An arginine on a helix of the Clostridiaceae copper ion binding protein lay where the heavy chain (HC) and light chain (LC) of an antibody Fv met this target. A histidine and a second arginine stood nearby, and a run of aspartates formed the acidic side of the site.

Target sequence: MKKMIVIEGMSCNHCTGRVERALSELDGVVVESVSVDKKNAVIKLEKEIDESVIRQTVDDAGYDVMEIREI

Starting Fv: VH: QVELVQSGAEVKKPGESLKISCKGSGYTFTDSNIGWVRQAPGKGLEWMGIIRVKNGFIRYSPSFQGQVTISADKSISTAYLQWSSLKASDTAMYYCATAGRTPSYFAYWGQGTLVTVSS VL: DIALTQPASVSGSPGQSITISCTGTSSDIGPLIFVSWYQQHPGKAPKLMIYDDDERPSGVSNRFSGSKSGNTASLTISGLQAEDEADYYCSSYIYRLARLVFGGGTKLTVL

Co-folded model of the target and the binder:
Amino acid sequence: MKKMIVIEGMSCNHCTGRVERALSELDGVVVESVSVDKKNAVIKLEKEIDESVIRQTVDDAGYDVMEIREI
Amino acid sequence: QVELVQSGAEVKKPGESLKISCKGSGYTFTDSNIGWVRQAPGKGLEWMGIIRVKNGFIRYSPSFQGQVTISADKSISTAYLQWSSLKASDTAMYYCATAGRTPSYFAYWGQGTLVTVSS
Amino acid sequence: DIALTQPASVSGSPGQSITISCTGTSSDIGPLIFVSWYQQHPGKAPKLMIYDDDERPSGVSNRFSGSKSGNTASLTISGLQAEDEADYYCSSYIYRLARLVFGGGTKLTVL
């Protein structure tokens, strides 16, 4: 299952690296991409994860989740 | 130019309450994480916790959970550190610090607030 | 508990290179990531010297460099100068716990 996370506040490649590292620390999450230009991250879930955990993880890294959707 | 200005030094007695402040300017305060760092006399730096100003979410170091309260007031670009009942062991220099959005390091530091708690 | 271990002190002569180590001492830390280093002169607030393991902020001399191997991060100061005499702290951010941890600090003496 893949999810797209729409993120505000990423302004540079250092920002994408931080978001990638934060999400990759979640068990069962594979980060496929993080893009400043597209304002999103794409993740693959290998196990069920509460959407609120994903939101809190990005928030803890300093960025805003606007939407999470299945793709 | 990013600047963090802290409230002045405090001399208190055990059992008194205290709230110290950290006012940010020169950047979008509401997008930031503001951390608090303690340094007891002659000792090292200790991370106390951090607040994400935009949503008020706070993370405390286990050593300080329940010992202090971190808060912020977005309307005046100010973060706070607060004790309900000071102890002599709270005597230390307290710094606020930020790197903007990321909590992973501190690029800008306040000048420090010296808190002295003695009988 | 979660700790970063630094030597209590290091010393060097002007012009030498010195290295300060920072080692994670708990399995809860995991691999060190996004290590930062701070310089603190007496009576002053800390100053960021290195972030994201090896990045220098604007205005920090290229005499300061960061590196990491395994569970140990290092700050190297080349061309040692009297002004480098200060306390140095490492830190790491633990994303799993949303916490930052400082090392115990290293006093650098320039002889």
């Amino acid at each position: 299952m893949k999810k797209m996370i729409v993120i505000e506040g990423m302004s540079c490649n250092h920002c994408t690296g931080r978001v990638e590292r934060a999400l990759s620390e979640l068990d069962g999450v594979v980060v496929e991409s993080v893009s400043v230009d597209k304002k999103n991250a794409v993740i693959k879930l290998e196990k069920e994860i509460d959407e609120s955990v994903i939101r809190q993880t990005v928030d803890d890294a300093g960025y805003d989740v606007m939407e999470i959707r299945e793709i | 130019q990013v600047e963090l200005v802290q409230s002045g030094a405090e001399v208190k007695k055990p059992g008194e309450s205290l709230k110290i402040s950290c006012k940010g300017s020169g950047y979008t305060f509401t997008d930031s994480n503001i951390g608090w760092v303690r340094q007891a006399p002659g000792k090292g730096l200790e991370w106390m916790g951090i607040i994400r100003v935009k949503n008020g979410f706070i993370r405390y170091s286990p050593s300080f959970q329940g010992q202090v309260t971190i808060s912020a007031d977005k309307s005046i670009s100010t973060a706070y550190l607060q004790w309900s009942s000071l102890k002599a062991s709270d005597t230390a220099m307290y710094y606020c610090a930020t790197a903007g959005r990321t909590p992973s390091y501190f690029a800008y530091w306040g000048q420090g607030t010296l808190v002295t708690v003695s009988s | 508990d979660i700790a970063l271990t630094q030597p209590a002190s290091v010393s060097g002569s002007p012009g030498q290179s010195i290295t300060i180590s920072c080692t994670g001492t708990s399995s809860d830390i995991g691999p060190l990531i996004f290590v930062s280093w701070y310089q603190q002169h007496p009576g002053k607030a800390p100053k960021l010297m290195i972030y994201d393991d090896d990045e220098r902020p604007s205005g920090v001399s290229n005499r300061f460099s960061g590196s990491k191997s395994g569970n140990t991060a290092s700050l190297t100061i080349s061309g040692l100068q009297a002004e480098d005499e200060a306390d140095y702290y490492c830190s790491s951010y633990i994303y799993r716990l949303a916490r930052l941890v400082f090392g115990g600090g290293t006093k650098l003496t320039v002889l």

Structures were computed, and every ranking was a prediction from the modelled interface, not a measurement. Numbering ran sequentially along each chain, and residues without an HC or LC label belong to the target. Each step was made on, and compared with, the best design so far, called the parent.

## Step 1: HC 52, LC 95

HC Arg52→Phe with LC Tyr95→Arg ranked far worse. In the parent, HC Arg52 of CDR-H2 formed salt bridges with Asp59 and Asp64 and hydrogen-bonded to the backbone of Gly62 and Tyr63, which a phenyl ring cannot do. LC Tyr95 of CDR-L3 lay against Arg21 and Ala22, where an arginine might have met repulsion. The variant could not be placed reliably, so both explanations remained inferences.

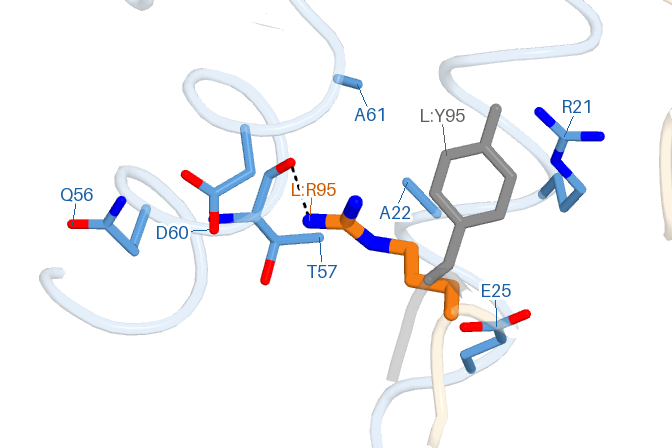
LC Tyr95→Arg, with the old side chain in gray, the new one in orange, and target residues including Arg21, Ala22 and Glu25 in blue. Throughout, dashed lines are the polar contacts of just the one model drawn; the text counts only contacts that most of the models share.

## Step 2: HC 57, LC 95

HC Phe57→Arg and LC Tyr95→Ile together ranked better and were carried forward. HC Phe57 in CDR-H2 had touched only Gln56, whereas arginine also paired with Asp59, a plausible gain on this acidic surface. LC Ile95 still covered Arg21 and Ala22 and reached Glu25 as well. Neither edit could be credited alone.

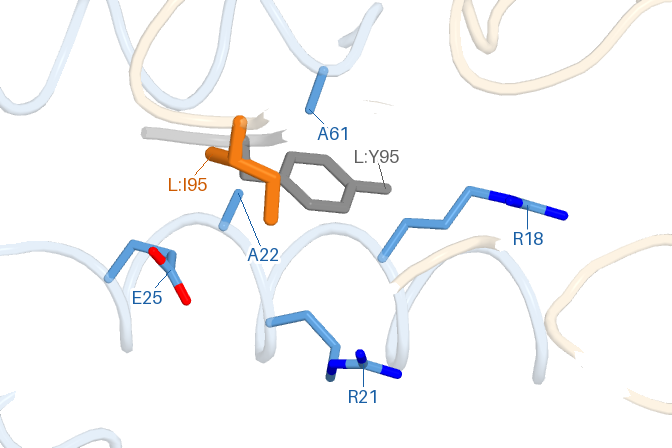
LC Tyr95→Ile beside target Arg21, Ala22 and Glu25.

## Step 3: LC 51

The framework edit LC Tyr51→Trp ranked better and was kept. Tyrosine had only grazed His14 and Arg18, while tryptophan rested against His14. The larger ring probably closed a gap beside the histidine.

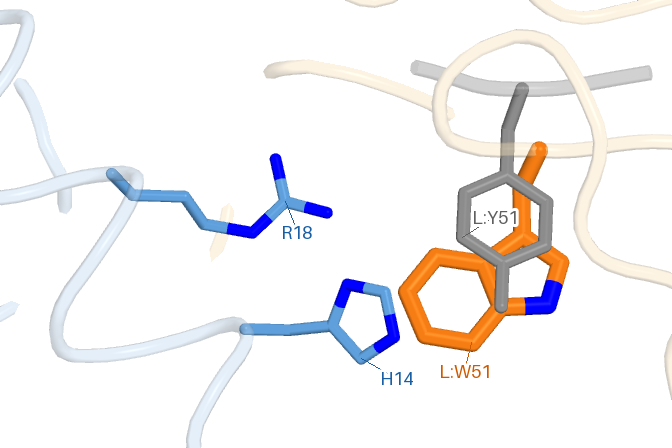
LC Tyr51→Trp with target His14 and Arg18.

## Step 4: HC 104 and 105, LC 51

Combining HC Ser104→Gln, HC Tyr105→Gln and LC Trp51→His gave a worse rank. In CDR-H3, HC Gln104 kept serine's hydrogen bond to Arg18 and added one to the Ala61 backbone, but HC Gln105 gave up most of tyrosine's packing against Arg18. LC His51 made no lasting contact, and hydrogen bonds from HC Thr102 to Arg18 and LC Asp52 to His14 disappeared. The new polar contacts apparently did not repay these losses.

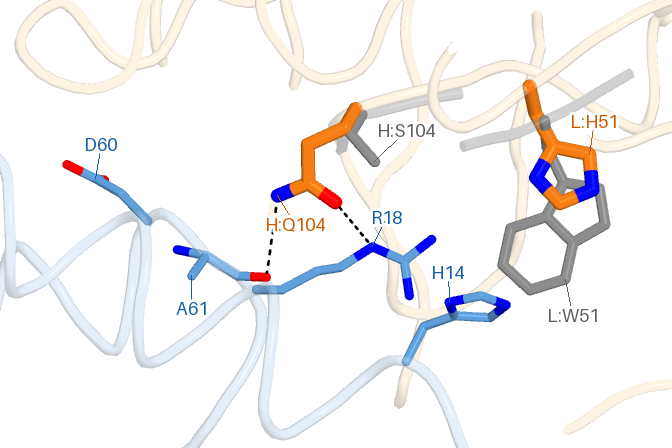
HC Ser104→Gln and LC Trp51→His with target His14, Arg18, Asp60 and Ala61.

## Step 5: HC 52 and 105

HC Arg52→Met plus HC Tyr105→Arg ranked far worse than the parent. No dependable model of the complex emerged. Methionine could not have kept the salt bridges to Asp59 and Asp64, and the second edit put a positive charge where a ring had lain against Arg18, so either may have contributed.

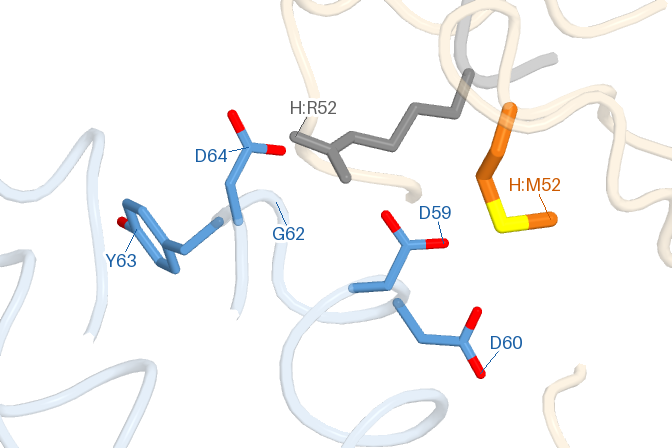
HC Arg52→Met near target Asp59, Gly62, Tyr63 and Asp64.

## Step 6: HC 57 and 102

With HC Arg57→Gln and HC Thr102→Tyr, the design ranked far worse. Glutamine still hydrogen-bonded to Gln56 but lost the salt bridges that arginine made to Asp59 and Asp60 in this parent. HC Tyr102 traded threonine's hydrogen bond to Arg18 for wider packing over Arg18, Ala61 and Gly62. HC Arg52 meanwhile lost its hold on the Gly62 and Tyr63 backbone, possibly crowded by the new ring.

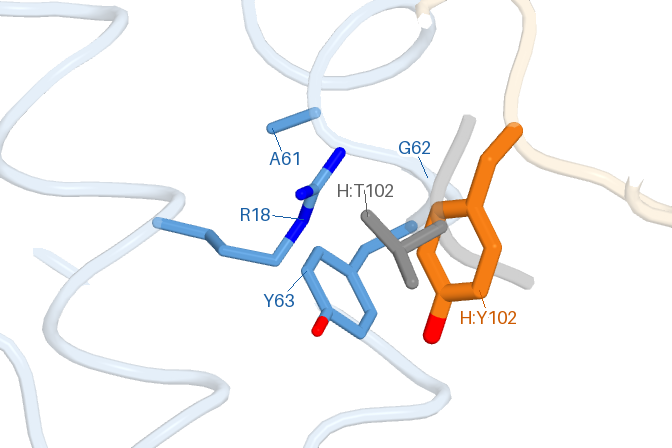
HC Thr102→Tyr among target Arg18, Ala61, Gly62 and Tyr63.

## Step 7: LC 33, 34 and 95

LC Ile33→Tyr, LC Phe34→Asp and LC Ile95→Tyr ranked better as a set, and all three entered the parent. In CDR-L1, LC Tyr33 lay against Arg21 as isoleucine had, and LC Asp34 replaced aromatic packing with salt bridges to Arg18 and Arg21, although LC Asp52 lost its own bridge to Arg18. The restored LC Tyr95 covered Arg18, Arg21 and Ala22 but no longer Glu25. An acid flanked by rings seemed to suit the target's arginines, though the individual effects were not separated here.

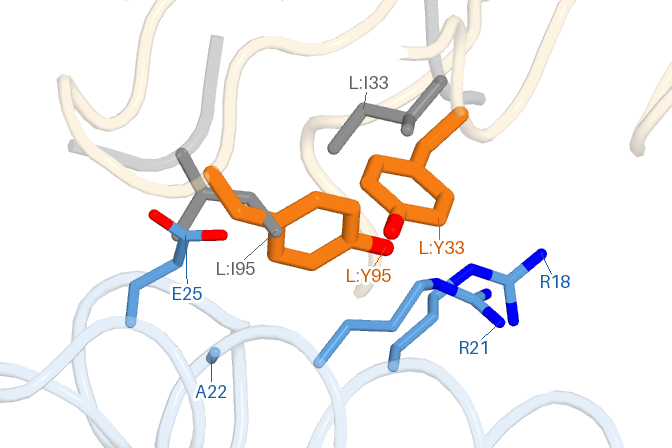
LC Ile95→Tyr and LC Ile33→Tyr with target Arg18, Arg21, Ala22 and Glu25.

## Step 8: HC 57

HC Arg57→Asn left the rank essentially unchanged, and the parent kept arginine. Asparagine hydrogen-bonded to Gln56, Asp59 and Asp60, the same residues that arginine had engaged. Reaching the aspartates therefore appeared to matter more here than carrying a charge.

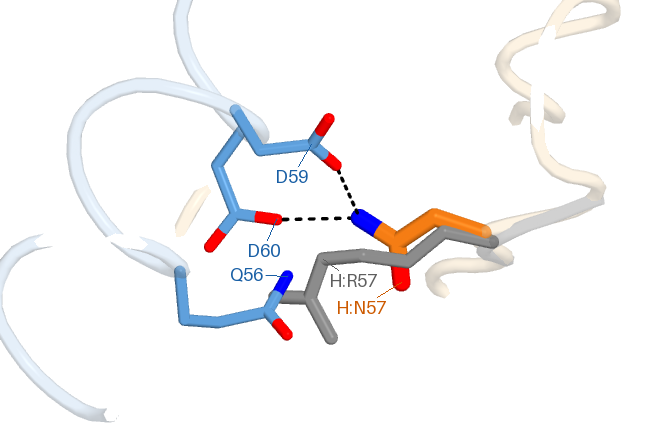
HC Arg57→Asn facing target Gln56, Asp59 and Asp60.

## Step 9: HC 54, LC 52 and 95

A far worse rank followed HC Lys54→His, LC Asp52→His and LC Tyr95→Gln. HC His54 lost lysine's salt bridge and scarcely reached Asp64, while LC His52 in CDR-L2 preserved the contacts with His14. LC Gln95 kept Ala22 and bonded to the Thr57 backbone but left Arg18 and Arg21. New backbone hydrogen bonds formed elsewhere, yet HC Thr102 and HC Ser104 stopped bonding to Arg18.

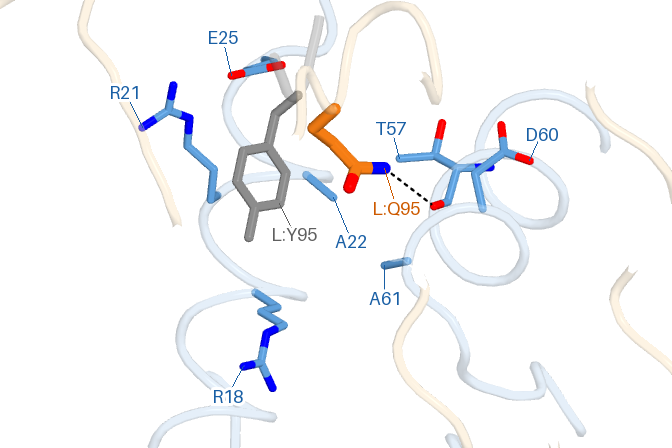
LC Tyr95→Gln with target Arg18, Arg21, Ala22 and Thr57.

## Step 10: LC 95

On its own, LC Tyr95→Gln also ranked far worse. Of tyrosine's partners only Ala22 remained, and HC Thr102 again lost its hydrogen bond to Arg18. This edit was thus sufficient for a large fall, probably because it removed packing against the arginines.

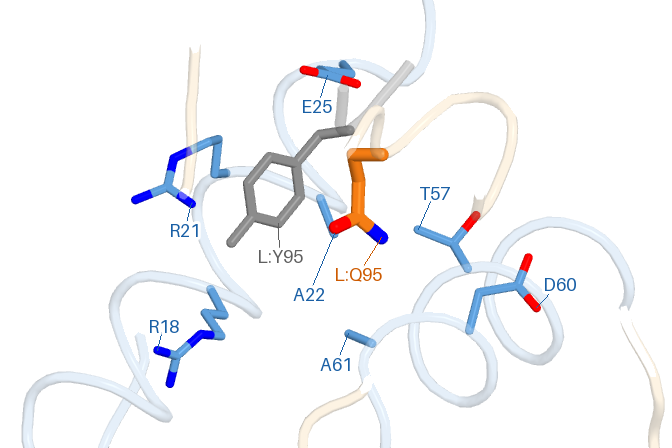
LC Tyr95→Gln beside target Arg18, Arg21, Ala22 and Glu25.

## Step 11: HC 52, 101 and 102

The variant bearing HC Arg52→Phe, HC Arg101→Gln and HC Thr102→Asp ranked far worse. Both replaced arginines had paired with Asp64, HC Arg101 had also lain against Gly9 and Tyr63, and HC Thr102 had bonded to Arg18. Stripping positive charge from around Asp64 was a likely cause, but the modelled complex was too uncertain to show new contacts.

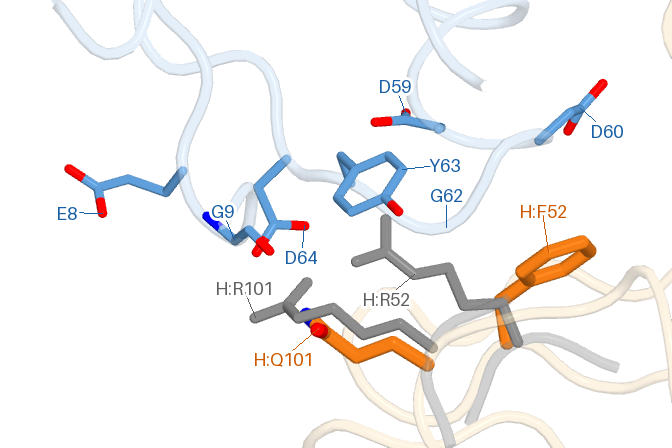
HC Arg101→Gln and HC Arg52→Phe near target Gly9, Asp59, Tyr63 and Asp64.

## Step 12: LC 95

LC Tyr95→Glu ranked far worse. Glutamate stayed against Arg21 and Ala22 and even formed a salt bridge with Arg21, but it no longer touched Arg18. A complementary charge seemed a poor substitute for a broad nonpolar surface at this position.

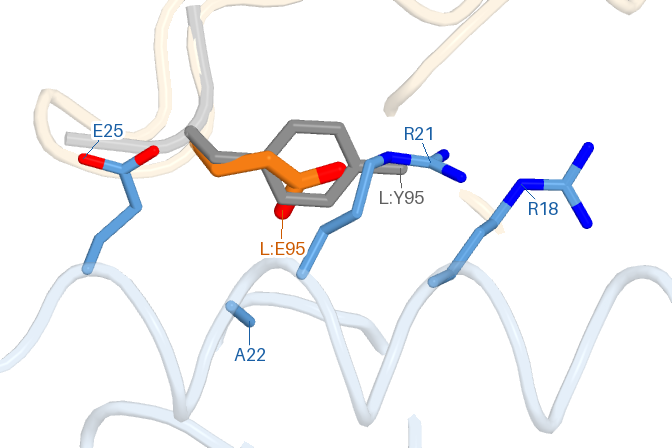
LC Tyr95→Glu with target Arg18, Arg21, Ala22 and Glu25.

## Step 13: HC 52 and 57

Pairing HC Arg52→Lys with HC Arg57→Gly made the design rank worse. Lysine retained the salt bridges to Asp59 and Asp64 and bonded to the backbone of Asp59 and Tyr63, but it lost Gly62. Glycine gave up the contacts with Gln56, Asp59 and Asp60. The conserved charge may explain why the fall was milder than in variants with phenylalanine or methionine at HC 52, although the accompanying edits differed.

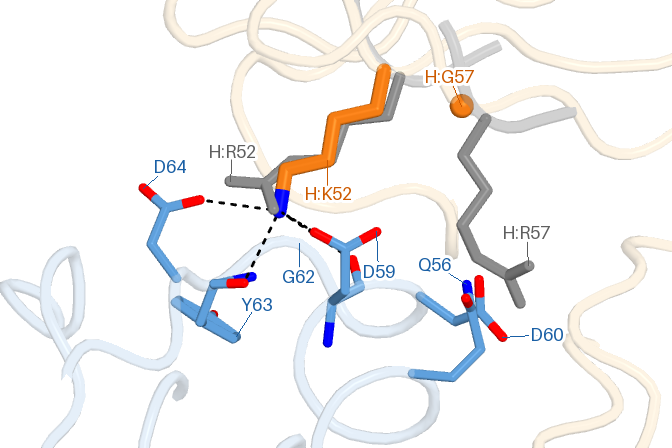
HC Arg52→Lys and HC Arg57→Gly with target Gln56, Asp59, Asp60 and Asp64.

## Step 14: LC 34

After LC Asp34→Trp, the design ranked worse. Tryptophan spread over Gly17, Arg18 and Arg21 in place of aspartate's salt bridges, and LC Asp52 regained its bridge to Arg18. In contrast to LC 95, this position appeared better served by charge than by bulk.

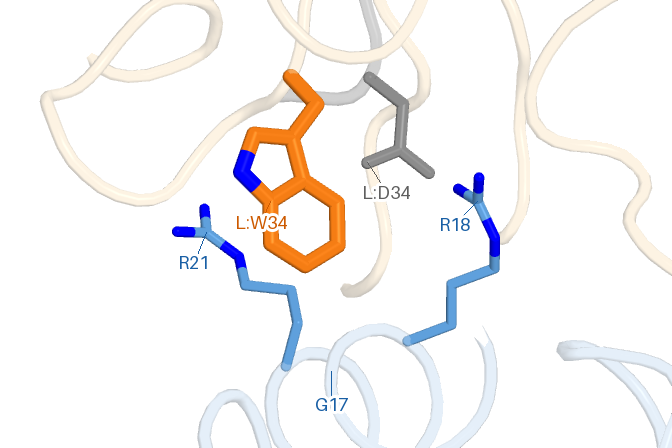
LC Asp34→Trp next to target Gly17, Arg18 and Arg21.

## Step 15: LC 51 and 95

LC Trp51→Phe together with LC Tyr95→Thr ranked far worse. Phenylalanine did not hold the contact with His14, and threonine touched only Ala22. LC Tyr33 shifted from Arg21 to Glu25, while Arg18 lost its hydrogen bond with HC Ser104 and its salt bridge with LC Asp34. Both smaller side chains may have left the helix less well covered.

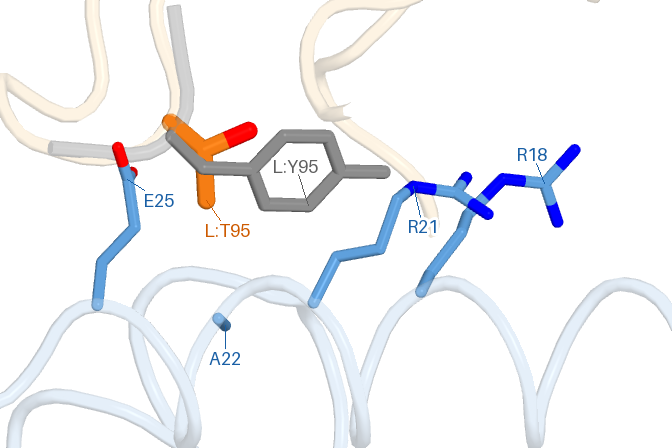
LC Tyr95→Thr near target Arg18, Arg21, Ala22 and Glu25.

## The resulting design

The design from step 7 was the best overall and ranked far better than the start, with a confidently predicted interface. It carried HC Phe57→Arg, LC Ile33→Tyr, LC Phe34→Asp and LC Tyr51→Trp, while LC 95 had returned to tyrosine.

Final Fv: VH: QVELVQSGAEVKKPGESLKISCKGSGYTFTDSNIGWVRQAPGKGLEWMGIIRVKNGRIRYSPSFQGQVTISADKSISTAYLQWSSLKASDTAMYYCATAGRTPSYFAYWGQGTLVTVSS VL: DIALTQPASVSGSPGQSITISCTGTSSDIGPLYDVSWYQQHPGKAPKLMIWDDDERPSGVSNRFSGSKSGNTASLTISGLQAEDEADYYCSSYIYRLARLVFGGGTKLTVL

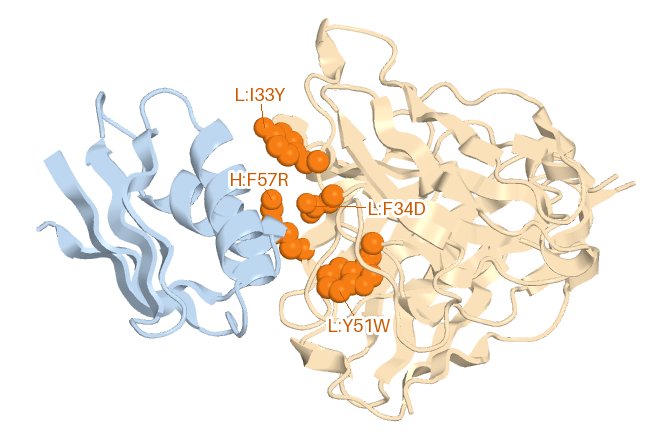
The whole final complex, with the target in pale blue, the Fv in pale orange and side chains that differ from the start as orange spheres.

Opposite Asp59, Asp60 and Asp64, the predictions favored basic, hydrogen-bonding side chains: HC Arg52, HC Lys54, HC Arg59 and HC Arg101. Every variant lacking HC Arg52 ranked worse, although that position was never edited alone. At HC 57, arginine and asparagine, which both reached the aspartates, served about equally.

Along the target helix, the predictions favored tryptophan at LC 51 against His14, aspartate at LC 34 pairing with Arg18 and Arg21, and a bulky, largely nonpolar residue at LC 95, where tyrosine served and isoleucine seemed tolerated. They argued against glutamine or glutamate at LC 95, tryptophan at LC 34 and smaller rings at LC 51 and, less directly, against disturbing the hydrogen bonds from HC Thr102 and HC Ser104 to Arg18.